The target is a cyclic nucleotide-binding domain-containing protein.

Target sequence: MEASSIQAALGRLAFAEEFSPDQLARLAELTARVQWEAGDVVFREGEVGIELYVVEEGRVDLVVSVPGRGTVRLQAVGPGEIFGWSSVYYMRPKTASALVVEPTRALALNGVMLRALCDSDFQLGYVITRRLLRVASERLKATRLQMLDLLSSRPDAHADGPKT

Starting minibinder sequence: MKIDKELLDLVEEVMDAAEEFIDAEGKSKTKQTPRQPAKLLLLILVEEALIYRIKNPDEKFSKIIKKIKRAIKNQMKDFLKR

Computed backbone of the complex, before any changes:
């Protein structure tokens, strides 16, 4: 019952567009629902976690602390979008903190089990990795734009960068 | 500024390479799938370096660039060994 509901939620996301019902069921077995309120912090810079998240509703901002400038937003993460994946796949420390900015519901996927599933199901692994490559490329674009903004803004600038 | 351009140029090259692969079609069943995790790791490492630069604006840029290039080269070497 709970797994069936999670499977349906996974099937509605563009993330899972190319998956069969059996593949969605296996993904649902490594997935749980989570909820956060505005002001919650899902993870902080430097933490190592094992979960990847897909936002169903709400918004999470990825932020970094920059000496002399305070908190800088790298990216806004909204419905259907993925975050938290980099430390999961390769066990690398989080490069940003995830700040919940409005009430948010998300799906939390166990990254260790996801990696194992990708290794055992070649087609599923290709689809997942291709999707994560796109997510990573978009994250890198956003981070590059933030670097450009910071380099053009001197330390005496007081406003946060443009809302993205 | 000259050093920041080198980092941004590297980021652009890595993004272009990744996007070329992402846009490729008809490759979902090839044995090249194991190489995709290596490409994903490369994007992760480049972003880590970029965020490091953002957080360390006074750090000597040439050292940052050298560390990034070495890390990318080592990951590509490990990938090719497989």
């Amino acid at each position: 019952m709970e797994a069936s509901s999670i499977q349906a939620a996974l099937g509605r996301l563009a993330f899972a567009e190319e998956f069969s019902p059996d593949q969605l069921a296996r993904l649902a077995e490594l997935t749980a629902r989570v909820q956060w309120e505005a002001g919650d912090v899902v993870f902080r810079e430097g933490e190592v976690g094992i979960e990847l998240y897909v936002v169903e509703e709400g918004r999470v901002d990825l932020v970094v602390s920059v000496p002399g400038r305070g908190t800088v937003r790298l990216q806004a993460v909204g419905p259907g979008e993925i975050f938290g994946w980099s430390s999961v796949y390769y066990m690398r420390p989080k490069t940003a903190s995830a700040l919940v900015v409005e009430p948010t519901r998300a799906l939390a996927l166990n990254g260790v089990m996801l990696r194992a599933l990708c290794d055992s199901d070649f087609q599923l692994g290709y689809v997942i990795t291709r999707r994560l490559l796109r997510v990573a490329s978009e994250r890198l674009k956003a981070t590059r734009l933030q670097m450009l903004d910071l380099l053009s803004s001197r330390p005496d600038a007081h406003a946060d960068g443009p809302k993205t | 500024m000259k050093i920041d351009k080198e980092l941004l140029d590297l980021v652009e090259e890595v993004m272009d390479a990744a996007e070329e692969f992402i846009d490729a079609e008809g490759k979902s069943k090839t044995k090249q799938t194991p190489r995709q995790p290596a490409k994903l790791l490369l994007l992760i490492l480049v972003e880590e370096a970029l965020i490091y630069r953002i957080k360390n604006p006074d750090e000597k840029f040439s050292k940052i660039i050298k560390k990034i290039k070495r890390a990318i080269k080592n990951q590509m070497k490990d990938f090719l060994k497989r």

All structures and binding outcomes here were predicted, and none were measured.

## Trial 1: Positions 8, 29 and 38

After L8I/K29M/A38K, the interface was predicted to be about as stable as before, so the starting design remained the parent. In the binder's first helix, Ile8 kept target Leu148 but lost Met147, while Met29 in the loop found target Tyr126. Binder position 38 gave up a marginal contact. The gains and losses may have cancelled.

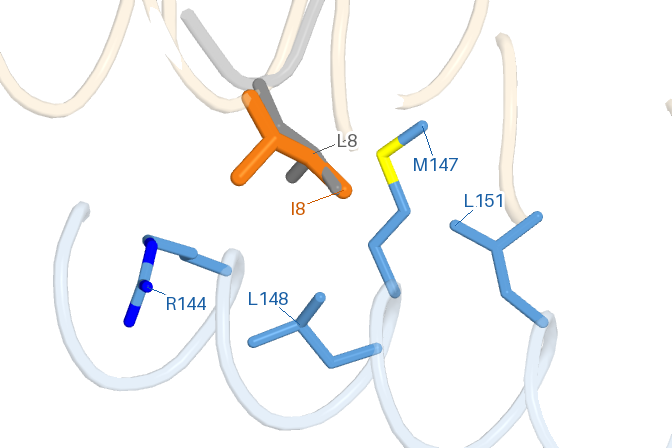
L8I near target Met147 and Leu148, with the old side chain gray, the new one orange and target residues blue. These views use one predicted model apiece and draw its polar contacts as dashes; the text goes by what most predictions agree on, which may be fewer bonds.

## Trial 2: Positions 27 and 48

K27L/E48I was binding-neutral in the prediction and was dropped. In the binder's second helix, Glu48 had formed a salt bridge with target Arg92, which Ile48 only grazed. Binder position 27 stayed off the interface. The salt bridge therefore appeared dispensable.

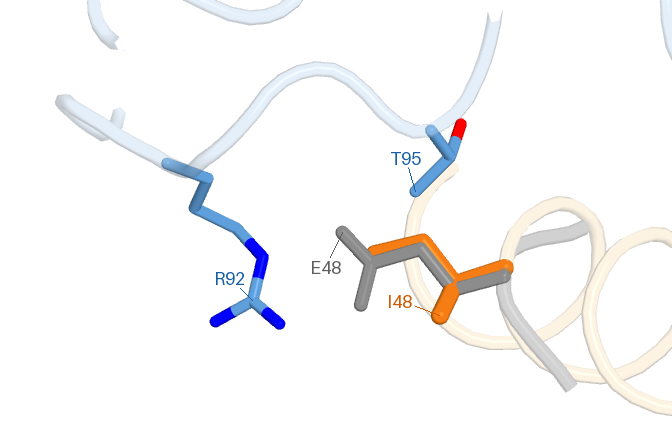
E48I beside target Arg92 and Thr95.

## Trial 3: Positions 34, 40 and 43

Between the parent and P34A/L40R/L43F, the better predicted binder was the parent. The variant could not be placed reliably on the target. In the second helix, binder Leu40 had nestled against target Tyr89, Tyr90, Leu132 and Leu133, and binder Leu43 against target Leu133 and Ala136. Burying a charged arginine in this hydrophobic patch was a plausible cause, though it was not tested alone.

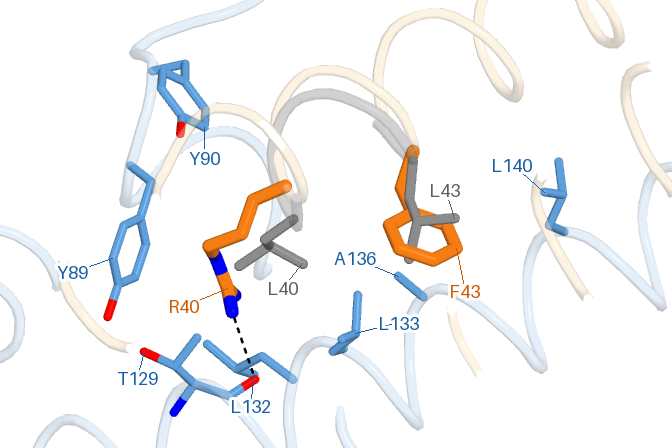
L40R/L43F among target Tyr89, Tyr90, Leu132, Leu133 and Ala136.

## Trial 4: Positions 37 and 43

P37L/L43Y left the modelled interface about as stable as the parent's and was set aside. Binder Leu37 kept proline's backbone hydrogen bond to target Tyr90 and added packing against Tyr89 and Thr129. The larger binder Tyr43 extended to target Ser137 and Leu140. This extra contact brought no evident benefit.

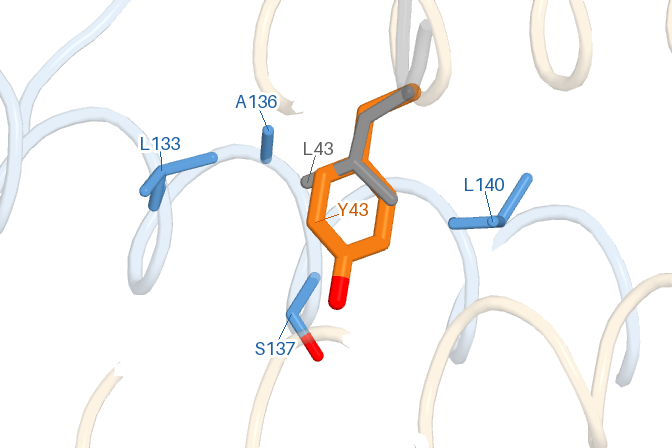
L43Y beside target Leu133, Ala136, Ser137 and Leu140.

## Trial 5: Positions 48 and 50

E48K/L50F was predicted to hinder binding, gave no dependable pose and was discarded. Since losing the binder's Glu48 salt bridge had been tolerated, repulsion between the new lysine and target Arg92 was a likelier explanation. Alternatively, phenylalanine may have crowded the site where binder Leu50 met target Thr143, Arg144 and Met147.

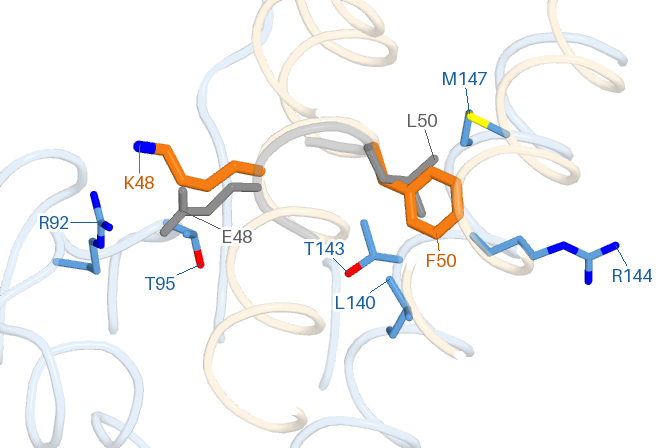
E48K/L50F near target Arg92, Thr143, Arg144 and Met147.

## Trial 6: Positions 28, 40 and 41

Neither the parent nor S28A/L40I/L41G emerged as the better predicted binder, so the parent stayed. Binder Ile40 traded target Tyr89 and Tyr90 for Trp85, keeping Leu132 and Leu133. Binder Gly41 replaced packing against target Tyr90 with a backbone hydrogen bond, and the loop alanine made no lasting contact.

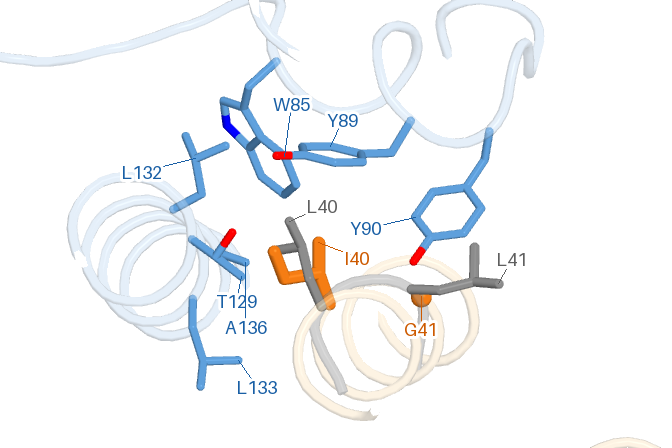
L40I/L41G near target Trp85, Tyr90, Leu132 and Leu133.

## Trial 7: Positions 3 and 37

The interface after I3Q/P37W was predicted to be more stable, and this variant became the parent. Binder Pro37 had offered only a backbone hydrogen bond to target Tyr90. Tryptophan lay against target Val88, Arg115, Cys118 and Thr129, hydrogen-bonded to Asp119 and made a backbone bond to Tyr89. Its indole, a broad ring with a hydrogen-bond donor, probably explained the gain, as binder position 3 stayed off the target.

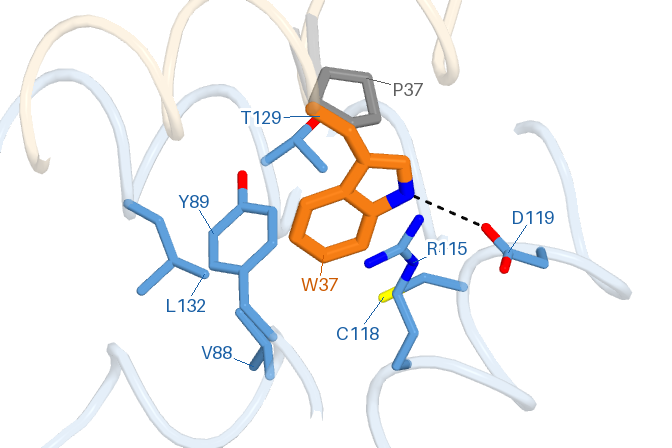
P37W among target Val88, Tyr89, Arg115, Cys118, Asp119 and Thr129.

## Trial 8: Positions 19, 33 and 40

E19D/T33V/L40I helped predicted binding and was carried forward. Binder Asp19 kept the first helix's salt bridge to target Lys141 and added a hydrogen bond to Ser137. Early in the second helix, nonpolar Val33 settled against target Phe122, Gly125 and Tyr126, which threonine had only brushed. Binder Ile40 added target Trp85 and Thr129. The three contributions could not be separated.

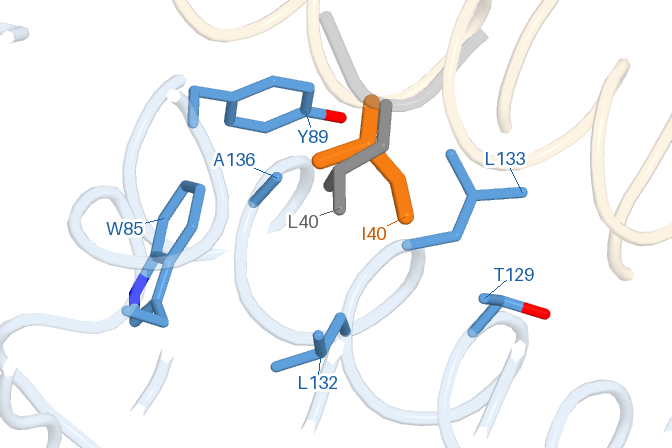
L40I among target Trp85, Tyr89, Thr129, Leu132 and Leu133.

## Trial 9: Positions 12, 25 and 45

Between the parent and E12I/E25D/L45V, the prediction favored neither, and the parent was retained. Binder Ile12 replaced a salt bridge to target Arg144 with packing. The shorter loop residue Asp25 lost the bridge to target Arg130 and met Tyr126, while binder position 45 remained peripheral. Neither bridge seemed essential.

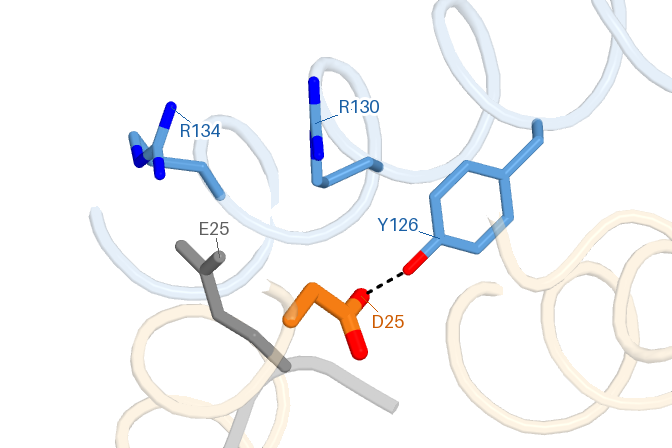
E25D near target Tyr126, Arg130 and Arg134.

## Trial 10: Positions 29, 40, 44 and 47

With K29Y/I40T/I44L/E47R, computed interface stability was about the same, and the parent stood. Binder Tyr29 added target Phe122 and Gln123, and binder Leu44 added target Ser86 and Arg92. The smaller binder Thr40 lost target Trp85, Thr129 and Leu132. Binder Arg47 forfeited the salt bridge to target Arg139 but hydrogen-bonded to its backbone and to Gln75. These exchanges may have balanced out.

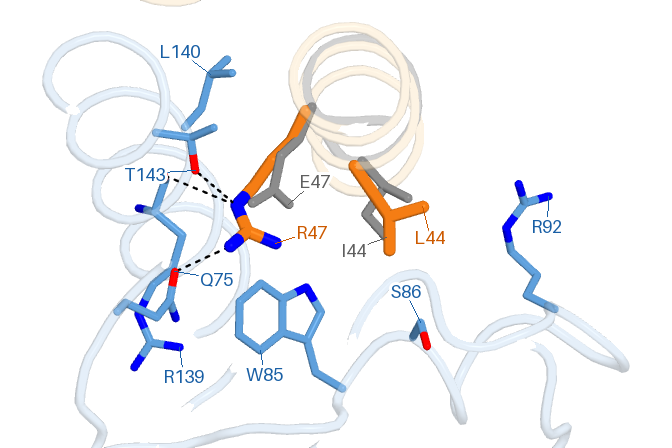
I44L/E47R near target Gln75, Trp85, Ser86, Arg139 and Thr143.

## Trial 11: Positions 18, 24, 28 and 36

A18V/A24G/S28P/Q36I was expected to help binding and became the parent. Binder Val18 reached target Leu133 and Ser137, and binder Pro28 reached target Tyr126, both from previously unengaged positions. Binder Ile36 lost glutamine's hydrogen bond to target Thr129 but gained Leu133, while the loop glycine made no steady contact. Fuller nonpolar coverage of target Tyr126 and Leu133 plausibly contributed.

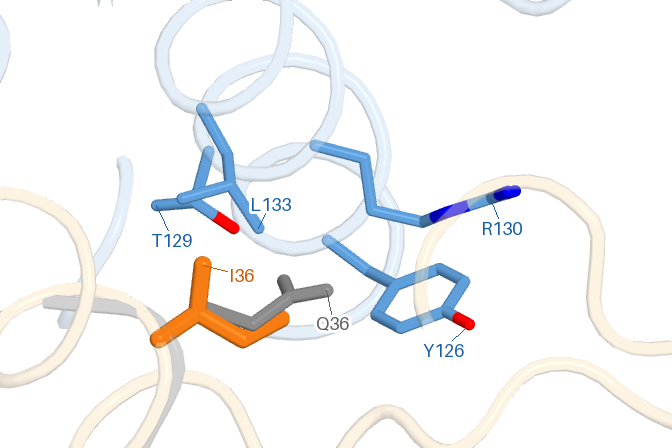
Q36I beside target Tyr126, Thr129, Arg130 and Leu133.

## Trial 12: Positions 33 and 37

Of the parent and V33W/W37L, the parent was predicted to bind better and was kept. Binder Trp33 spread onto target Tyr89, Cys118, Asp119 and Thr129. However, binder Leu37 lost target Val88, Arg115, Cys118 and Leu132, along with the Asp119 hydrogen bond. A tryptophan one helical turn earlier apparently could not substitute.

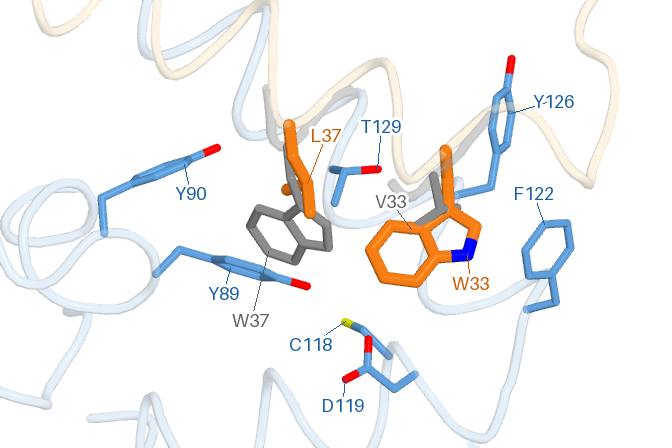
V33W/W37L near target Tyr89, Cys118, Asp119 and Phe122.

## Trial 13: Positions 15, 47 and 57

The interface after M15I/E47Y/P57Y was modelled as about equally stable, and the changes were dropped. Binder Ile15 preserved methionine's packing against target Leu140 and Lys141. Binder Tyr47 exchanged a hydrogen bond to target Thr143 for packing on Arg139 and Leu140, and Tyr57, in a binder loop, rested on target Arg154. Added aromatic surface again brought no clear advantage.

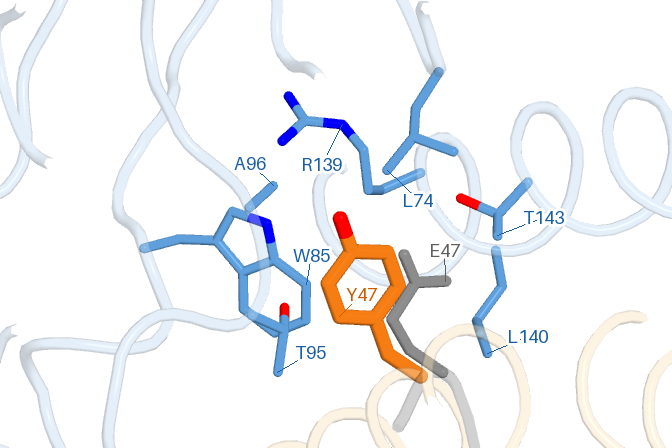
E47Y beside target Arg139, Leu140 and Thr143.

## Trial 14: Positions 23 and 30

D23K/T30K aided predicted binding and was adopted. In the binder's first helix, Lys23 lost a salt bridge to target Arg134; in the second, Lys30 kept target Phe122 but lost Tyr126. The intervening loop gained contacts with target Phe122, Gln123 and Tyr126, but the contacts did not clearly explain the result.

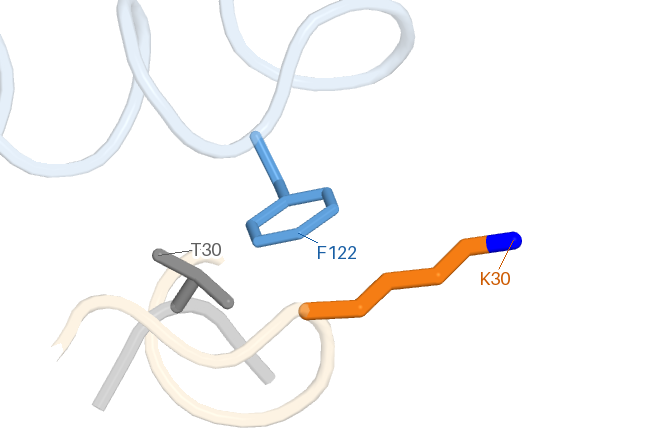
T30K beside target Phe122, with the old binder laid onto the new pose.

## Trial 15: Positions 1, 33, 37 and 44

Compared with M1Q/V33F/W37F/I44K, the parent remained the better predicted binder. Binder Phe33 reached nothing new, and Gln1 stayed off the target. Binder Phe37, like leucine before it, lost target Val88, Arg115, Cys118, Asp119 and Leu132. Binder Lys44 hydrogen-bonded to target Ser86 and Thr95 but left the rings of Trp85 and Tyr89. Either loss could have been responsible.

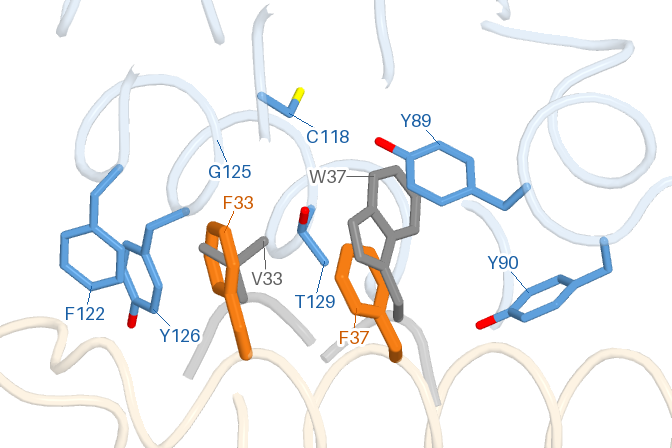
V33F/W37F near target Tyr89, Cys118, Phe122 and Tyr126.

## Trial 16: Positions 15, 22 and 47

M15N/I22L/E47D gave a more stable predicted interface and was kept. Binder Asn15 exchanged packing on target Leu140 for hydrogen bonds to Ser137, and binder Leu22 added packing against target Arg130 and Leu133. Binder Asp47 kept the hydrogen bond to target Thr143 and formed a salt bridge with Arg139. The shorter polar side chains may have fitted their partners better, though no change was isolated.

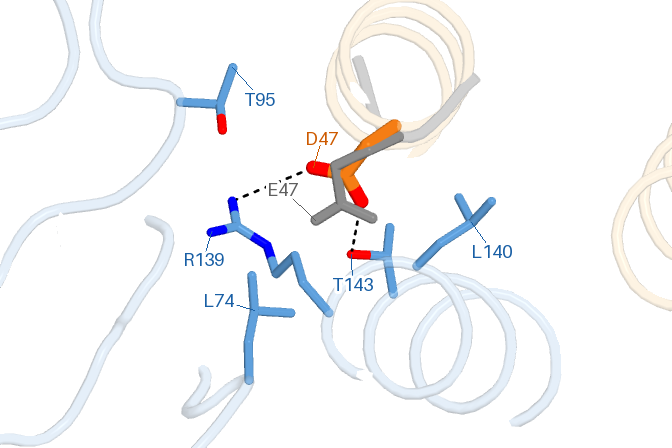
E47D beside target Arg139, Leu140 and Thr143.

## The resulting design and the target's preferences

The best design combined the changes from trials 7, 8, 11, 14 and 16. It was predicted to bind far better than the start, with a confidently modelled interface.

Final sequence: MKQDKELLDLVEEVNDAVDEFLKGEGKPKKKQVPRIWAKILLLILVDEALIYRIKNPDEKFSKIIKKIKRAIKNQMKDFLKR

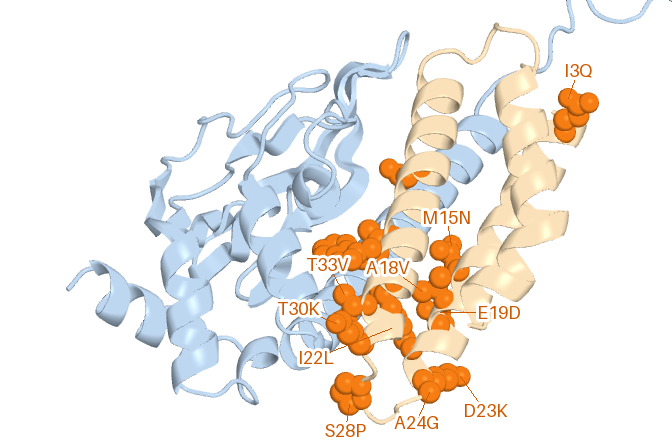
The final complex, with the target pale blue, the binder pale orange and side chains that differ from the start as orange spheres.

The predictions most consistently favored tryptophan at binder position 37, reaching target Val88, Arg115, Cys118 and Asp119. They also favored modest nonpolar side chains at binder positions 18, 22, 28, 33, 36 and 40, covering the target helix around Phe122, Tyr126, Thr129 and Leu133. Isoleucine or leucine at binder position 44 suited target Trp85 and Tyr89. Short polar residues completed the favored arrangement, with binder Asn15, Asp19 and Asp47 meeting target Ser137, Lys141 and Arg139, respectively, although positions 15 and 47 tolerated other chemistry.

The predictions disfavored variants that replaced binder Trp37 with leucine or phenylalanine, put a positive charge at position 40 or 44, or paired Lys48 with Phe50. Because every trial combined changes, these preferences remain inferences, and extra contact alone did not reliably improve predicted binding.